Biochemist: The target is an NfeD-like C-terminal domain-containing protein from Cyanobacteriota: MAFTTQVELFNRPGKARVERPIQPDQQGRVFYGGTYWPARFYDSAEFVNTEVASQLSVVGRQGITLLVAPLMAAVCNL

The starting binder is a nanobody: QVQLQESGGGLVQAGGSLRLSCAVSGSTSNLKRVGWYRQAPGKQREFVASILLIGIIKYRDSVKGRFTISRDNAKNTVYLQMNSLKPEDTAVYYCNAERFSDTNRFKTDNYWGQGTQVTVSS

A model of the two together, with the target as the first chain:
């Protein structure tokens, strides 16, 4: 099944707690907004390390799947 | 399908500055990253700088502190401000855009501009 899902980026990143680790080619699961969501890294080539109970920034979504990045991913205004 | 238009290249003396622009048009709704690469004659194309649409910026070590990448969200334009230019920076500079695939959420598509020549004379 081909998914042509619009990526929606959030104006303000949220926080999520890792419940099932995120893999480069397989979604994980995070706790966000009081419930559990499937999640993938926004940039799978750069963001590959997750541990259970660690926190991530929720930067957007693609359908019901949350897009996440490391918490230290601040906007760099250089 | 994404189109990239670079501008701002030229001839400049060492120590000088140039500002490159990359206008991004077409199917821009799923853009992930825009960046700059360069290629000097006889060398492989090398990474210079990139900006993710979520705001994360990366630089090649040899340009840190001299080059600044930025994005104008309203214009879908990415800039590379190049200061303290050296003859070693002489190259064709290419804009690159990475876009989330419309058909496979695990893949991205890459697009390239035609390049703009930067020549730094001693």
């Amino acid at each position: 099944m081909a998914f042509t899902t619009q990526v929606e980026l959030f104006n303000r990143p949220g926080k999520a707690r890792v419940e099932r680790p995120i893999q480069p080619d397989q979604q994980g699961r995070v706790f966000y907004g009081g419930t559990y969501w499937p999640a993938r890294f926004y940039d799978s080539a750069e963001f590959v390390n997750t541990e259970v109970a660690s926190q991530l920034s929720v930067v957007g979504r693609q359908g019901i799947t949350l897009l996440v990045a490391p918490l230290m991913a601040a906007v760099c205004n250089l | 399908q994404v189109q990239l238009q670079e501008s701002g290249g030229g001839l400049v003396q060492a120590g000088g500055s140039l500002r490159l622009s990359c206008a991004v048009s077409g199917s821009t709704s799923n853009l992930k990253r825009v960046g700059w690469y360069r290629q000097a004659p006889g060398k492989q194309r090398e990474f210079v700088a990139s900006i993710l649409l979520i705001g994360i910026i990366k630089y090649r070590d040899s340009v840190k502190g001299r080059f600044t990448i930025s994005r104008d969200n309203a214009k879908n334009t990415v800039y590379l401000q190049m200061n303290s230019l050296k003859p070693e920076d002489t190259a064709v500079y290419y804009c690159n855009a990475e876009r989330f695939s419309d058909t496979n959420r695990f893949k991205t598509d890459n697009y390239w501009g035609q390049g703009t020549q930067v020549t730094v004379s001693s």

With each chain numbered sequentially, where do they meet?

Structural biologist: Around the target's Tyr42 and Asp43. The binder's Leu52, Ile54 and Phe100 lie against Tyr42, while its Lys32 and Arg33 form salt bridges with Asp43. Its CDR3 loop also reaches the target's N-terminal stretch and Arg40. Every structure and binding effect here is computed, a model's judgment of the interface rather than a measurement.

Biochemist: Call the best design so far the template. I claim that D102Q, in CDR3, binds about as well as the starting template. True or false?

Structural biologist: True, as predicted, so the template stays. Asp102 and Gln102 both hydrogen-bond to target Thr4 through their backbone, which a new side chain can leave intact. The binder's Thr103 picks up target Phe3, with no evident benefit.

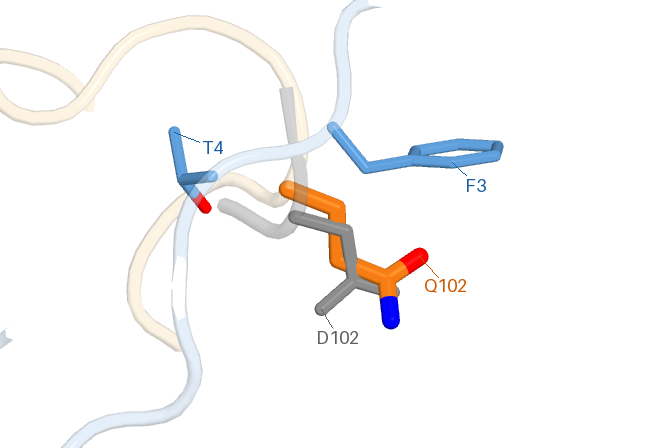
D102Q near target Phe3 and Thr4, with the old side chain gray, the new one orange and target residues blue. Here and below, any dashes link polar atoms that lie close in one sampled model; the description keeps to bonds found in a majority of the models.

Biochemist: Would ordering F106W, also in CDR3, give me a better binder?

Structural biologist: Yes, a better predicted binder, and the new template. Phe106 lies against target Asp25, Gln26 and Arg40; Trp106 covers Gln26, Gln27 and Arg40. The broader indole probably suits these long polar side chains, enough to outweigh binder Asn30 losing its packing on target Val7.

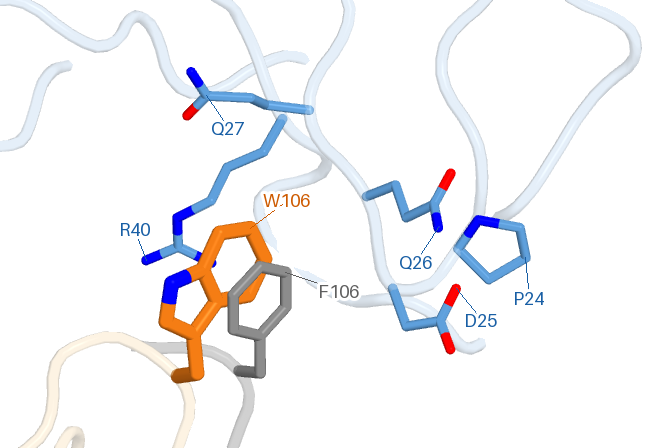
F106W with target Pro24, Asp25, Gln26, Gln27 and Arg40.

Biochemist: Is a candidate with L53G in CDR2 and F100W in CDR3 better, worse or the same?

Structural biologist: Worse, by prediction. Leu53 only grazes target Leu9 and Tyr42, and Gly53 gains a backbone hydrogen bond to Tyr42. Trp100 keeps the phenylalanine's partners, target Val7 and Tyr42, while binder Leu52 loses target Asp43. Glycine may loosen the loop or tryptophan may fit poorly; the pair cannot tell us which.

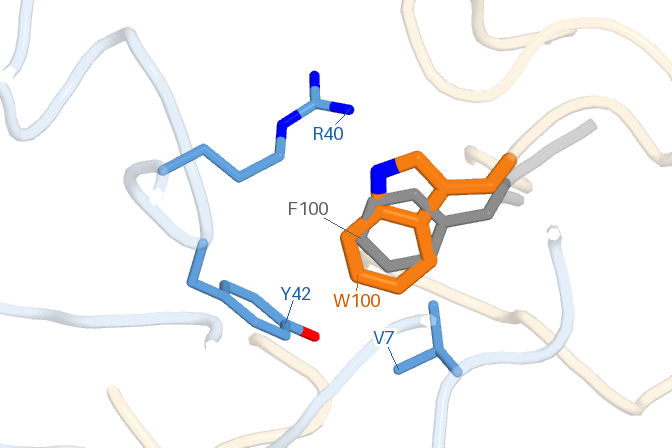
F100W with target Val7, Arg40 and Tyr42.

Biochemist: Does D102L weaken or strengthen binding?

Structural biologist: Neither; predicted binding is steady, and we keep the template. There, Asp102's backbone bonds to target Thr5, whereas Leu102's bonds to Thr4. Even a greasy side chain passes, suggesting that the main chain does the work here.

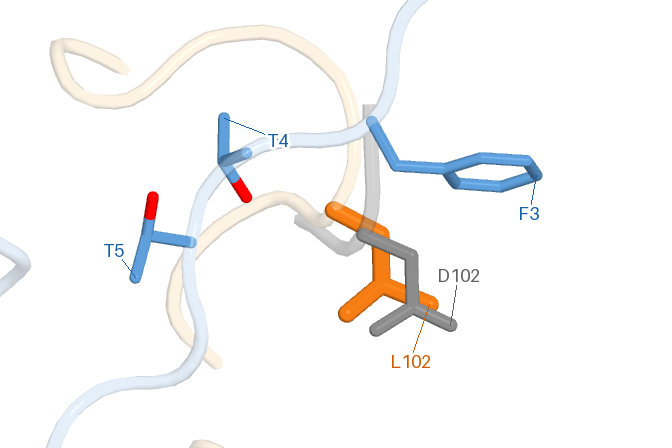
D102L with target Phe3, Thr4 and Thr5.

Biochemist: With R33D in CDR1 and S101D in CDR3, would you call the result stronger or weaker?

Structural biologist: Weaker, in the model. Arg33's salt bridge to target Asp43 disappears, and Asp33 finds no lasting partner. Asp101 gains a backbone bond to target Thr4, where serine merely brushed Thr5, and binder Lys58 takes up Asp43. Putting an acid near an acid is a plausible cause, though the swaps are not separated.

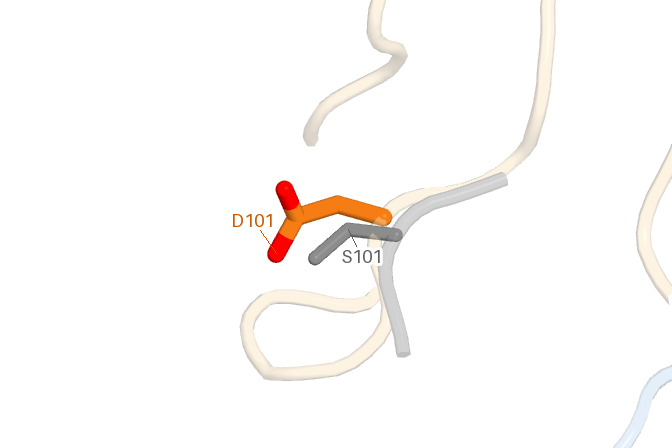
S101D, with no target residue close enough to be drawn.

Biochemist: My claim is that R33F with D102S binds about as well as the template. True or false?

Structural biologist: False; it is predicted to bind worse. Ser102 keeps the backbone bond to target Thr5, but Phe33 holds nothing consistently. Binder Lys58 again pairs with target Asp43 without rescuing the candidate. Since position 102 tolerates other swaps, I suspect the missing arginine.

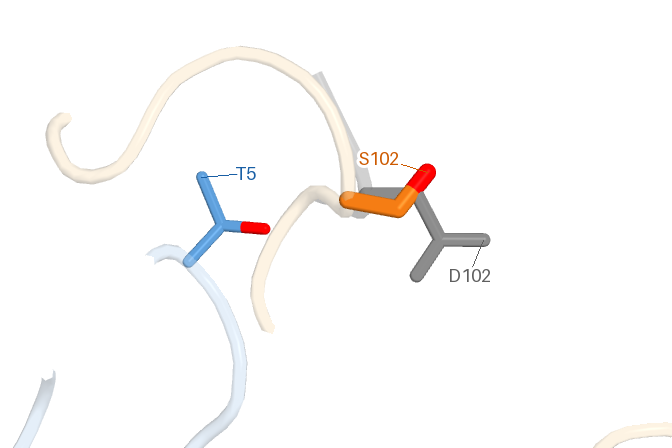
D102S beside target Thr5.

Biochemist: Would ordering D102Q on the Trp106 template get me a better binder?

Structural biologist: No, a computed equivalent, so it is not kept. The backbone bond to target Thr5 persists. Small shifts elsewhere, including binder Ile56 reaching target Phe47 and Ala73, bring no net gain.

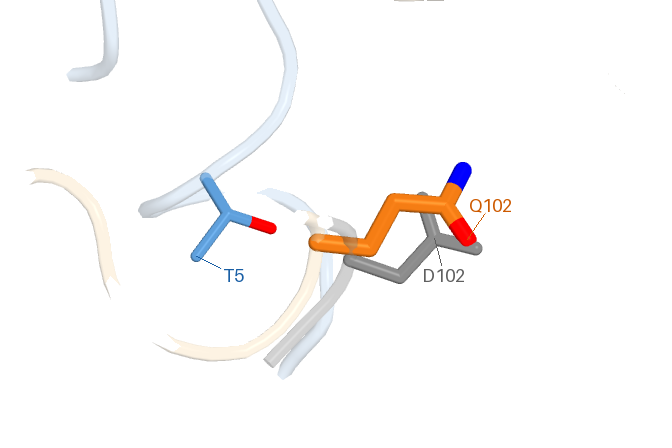
D102Q beside target Thr5.

Biochemist: Is K58R, in CDR2, better, worse or the same?

Structural biologist: The same, as modelled, and lysine stays. Lys58 forms a salt bridge with target Glu46, whereas Arg58 only skims Ala45 and Glu46. That bridge seems dispensable, at least while a positive charge remains nearby.

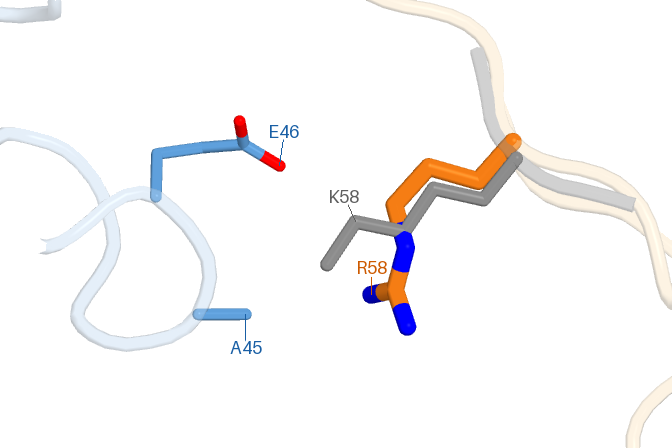
K58R with target Ala45 and Glu46.

Biochemist: Does I56F, in the same loop, weaken or strengthen binding?

Structural biologist: It strengthens predicted binding and becomes the template. Ile56 rests on target Glu46, a poor partner for a hydrocarbon. Phe56 instead nestles among target Phe47, Ala69, Pro70, Met72 and Val75, and binder Leu52 gains Phe47 too. Covering that hydrophobic patch with a flat ring likely explains the gain.

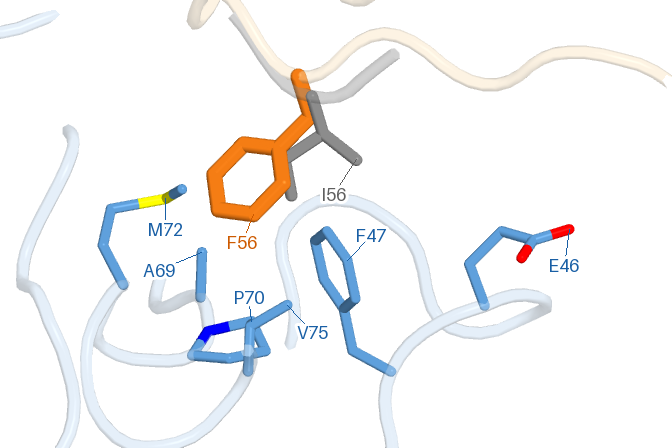
I56F with target Glu46, Phe47, Ala69, Pro70, Met72 and Val75.

Biochemist: Would F56S together with F100L make a stronger or weaker binder?

Structural biologist: Far weaker, by prediction. The model cannot place this candidate reliably, so there are no new contacts to read. The swaps remove one ring from the target's Phe47 patch and another from its Val7 and Tyr42. Both losses could matter, but their shares are unknown.

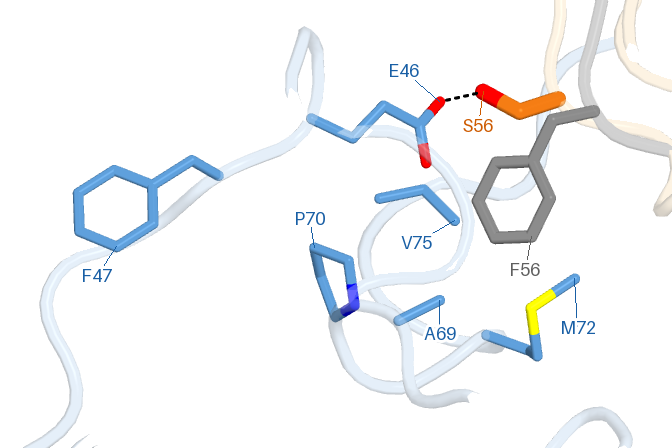
F56S with target Glu46, Phe47, Ala69, Pro70, Met72 and Val75.

Biochemist: I claim I57V, in CDR2, binds about as well as the template. True or false?

Structural biologist: True in the prediction, and the template is unchanged. Neither Ile57 nor Val57 keeps a regular hold on the target here, so trimming a methyl group probably costs little.

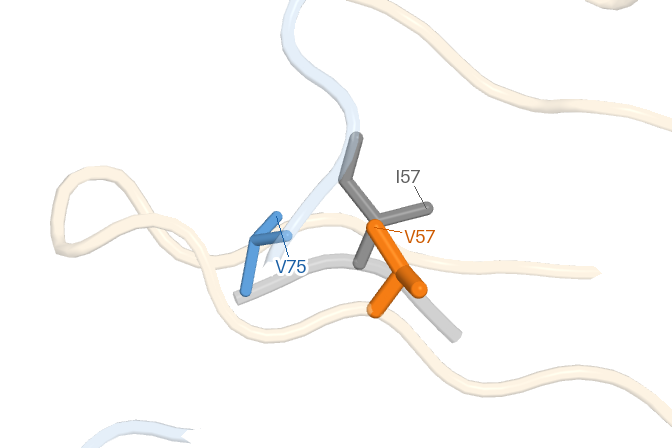
I57V near target Val75.

Biochemist: Would ordering L52M with L53V, both in CDR2, give me a better binder?

Structural biologist: Yes, it is expected to bind better, and both swaps enter the template. Leu52 touches target Tyr42 and Phe47; flexible Met52 keeps those and adds Asp43 and Glu46. Val53 settles onto target Leu9, which leucine only grazed. The loop seems to fit more closely, though neither swap can take the credit alone.

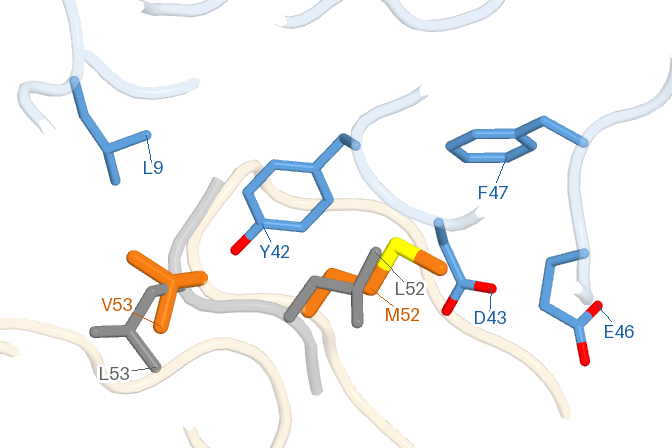
L52M and L53V with target Leu9, Tyr42, Asp43, Glu46 and Phe47.

Biochemist: Is F56I with W106F, restoring both starting residues, better, worse or the same?

Structural biologist: Far worse, as computed. Ile56 keeps target Phe47 and Met72 but loses Ala69 and Pro70. Phe106 keeps only target Arg40, giving up Asp25, Gln26 and Gln27. This agrees with the earlier single swaps, which favor the larger aromatic residue at each position.

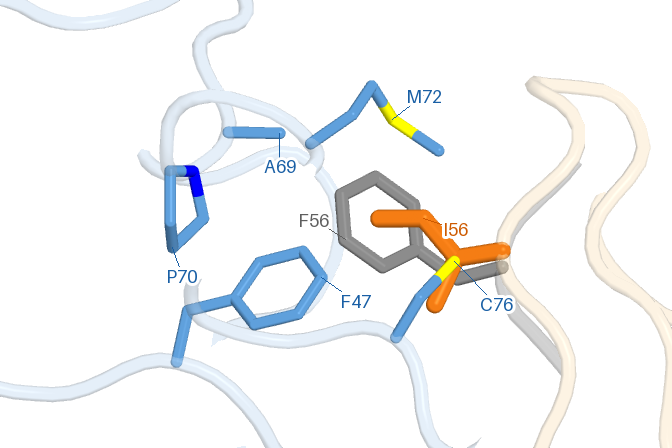
F56I with target Phe47, Ala69, Pro70, Met72 and Cys76.

Biochemist: Does N104Q, in CDR3, weaken or strengthen binding?

Structural biologist: It weakens predicted binding. Both side chains scarcely reach target Thr5, so direct contact does not explain it. However, binder Asn30 loses its bond to target Thr5 and its packing on Val7, and binder Arg105 loses its bond to target Gln27. Asparagine may help shape the loop.

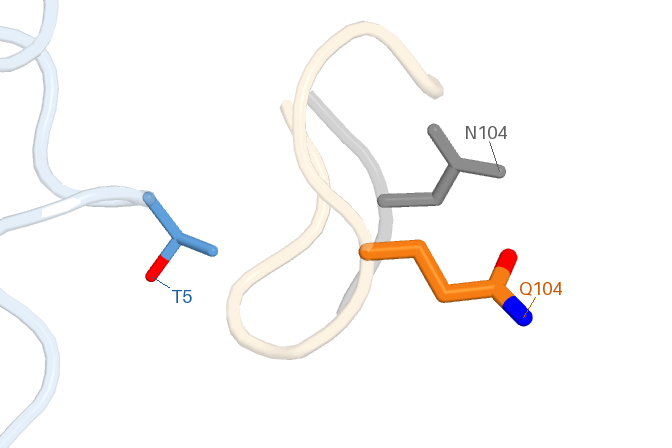
N104Q near target Thr5.

Biochemist: If I57V were made on the template with Met52 and Val53, would it be stronger or weaker?

Structural biologist: Neither; it is predicted to be comparable and is not adopted. Unlike the unengaged Ile57, Val57 touches target Asn77 and forms a backbone hydrogen bond with Leu78. These are the chain's last residues, perhaps too mobile to offer much grip.

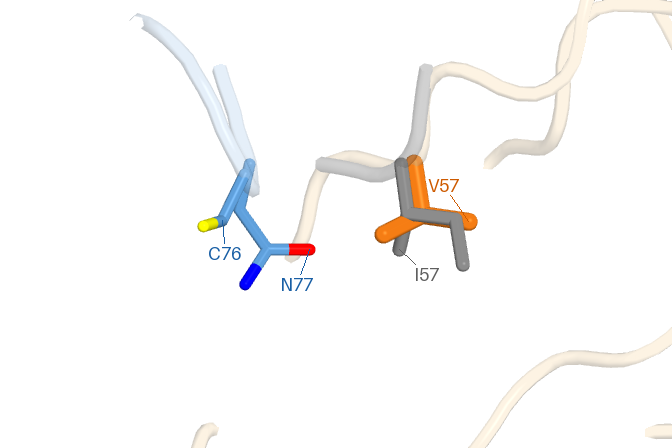
I57V with target Cys76 and Asn77.

Biochemist: I claim D102Q binds about as well as this template too. True or false?

Structural biologist: True, computationally, so Asp102 stays. Either residue makes the same backbone bond to target Thr5, and the negative charge again appears unnecessary.

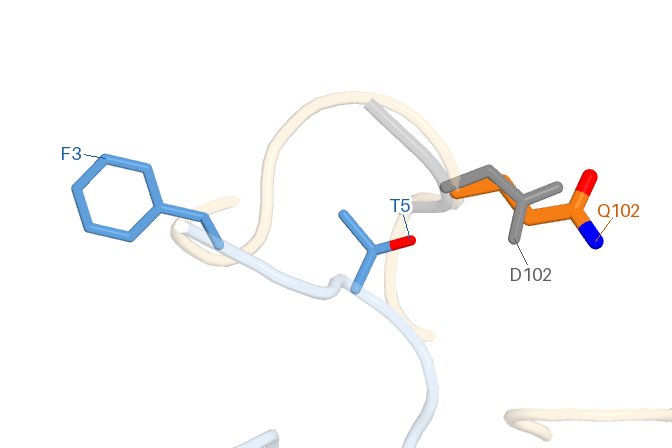
D102Q with target Phe3 and Thr5.

Biochemist: Would ordering I54L, in CDR2, give me a better binder?

Structural biologist: No, a far worse one by prediction. Ile54 fits against target Leu9, Tyr42 and Val59, and Leu54 loses Leu9. Binder Phe56 also slips off target Pro70, and binder Asn30 stops packing on Val7. The isomers are equally large but branch differently, so this pocket apparently selects for shape.

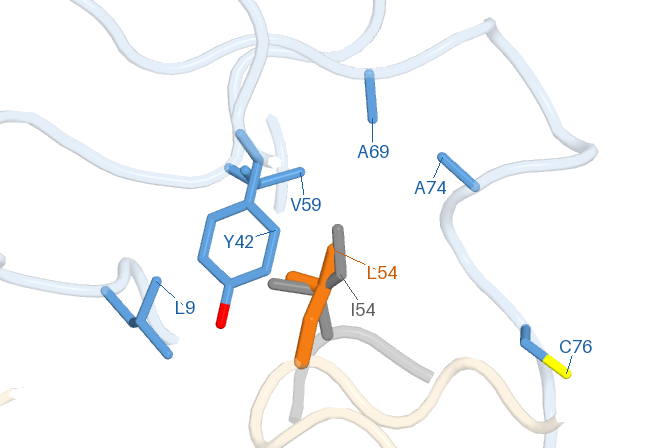
I54L with target Leu9, Tyr42, Val59, Ala69, Ala74 and Cys76.

Biochemist: Is I57V combined with D102Q better, worse or the same?

Structural biologist: The same, as modelled, and neither is kept. Val57 again gains target Asn77 and Leu78, and Gln102 preserves the backbone bond to Thr5. Two individually neutral swaps remain neutral together.

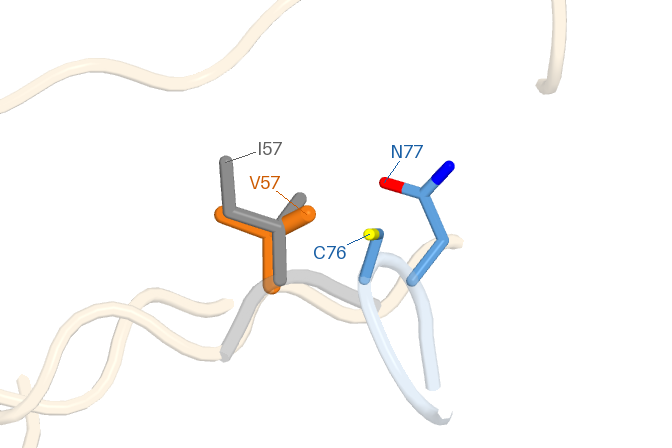
I57V with target Cys76 and Asn77.

Biochemist: Which design comes out best overall?

Structural biologist: The template carrying L52M, L53V, I56F and F106W. It is predicted to bind far better than the start, with moderate confidence in the interface. Its sequence is: QVQLQESGGGLVQAGGSLRLSCAVSGSTSNLKRVGWYRQAPGKQREFVASIMVIGFIKYRDSVKGRFTISRDNAKNTVYLQMNSLKPEDTAVYYCNAERFSDTNRWKTDNYWGQGTQVTVSS

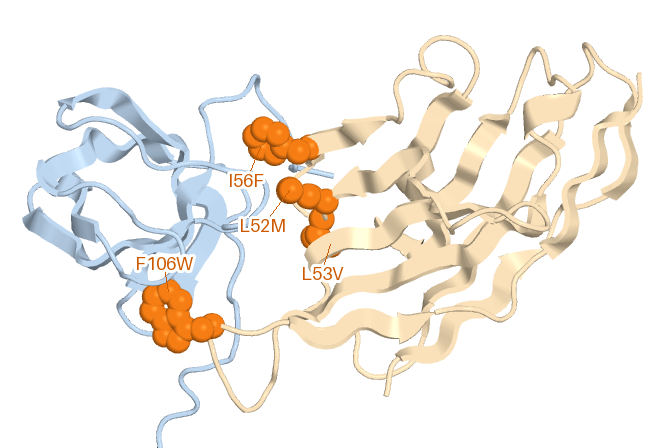
The final complex, with the target pale blue, the binder pale orange and the side chains that differ from the start as orange spheres.

Biochemist: So what does this target want from a binder?

Structural biologist: The predictions favor close hydrophobic packing from CDR2: isoleucine at 54 against target Leu9, Tyr42 and Val59, phenylalanine at 56 on the Phe47 patch, and Met52 and Val53 as a pair. In CDR3 they favor tryptophan at 106, across target Gln26, Gln27 and Arg40. They also support keeping the binder's Phe100 on target Val7 and Tyr42, and its Arg33 alongside Lys32 at target Asp43, although 100 and 33 change only in paired swaps and 32 is untested.

Binder positions 57, 58 and 102 tolerate the swaps tried without predicted gain. Avoid shrinking the rings at 56 and 106 or removing the positive charge at 33, and do not assume a conservative swap is harmless: both I54L and N104Q cost predicted binding.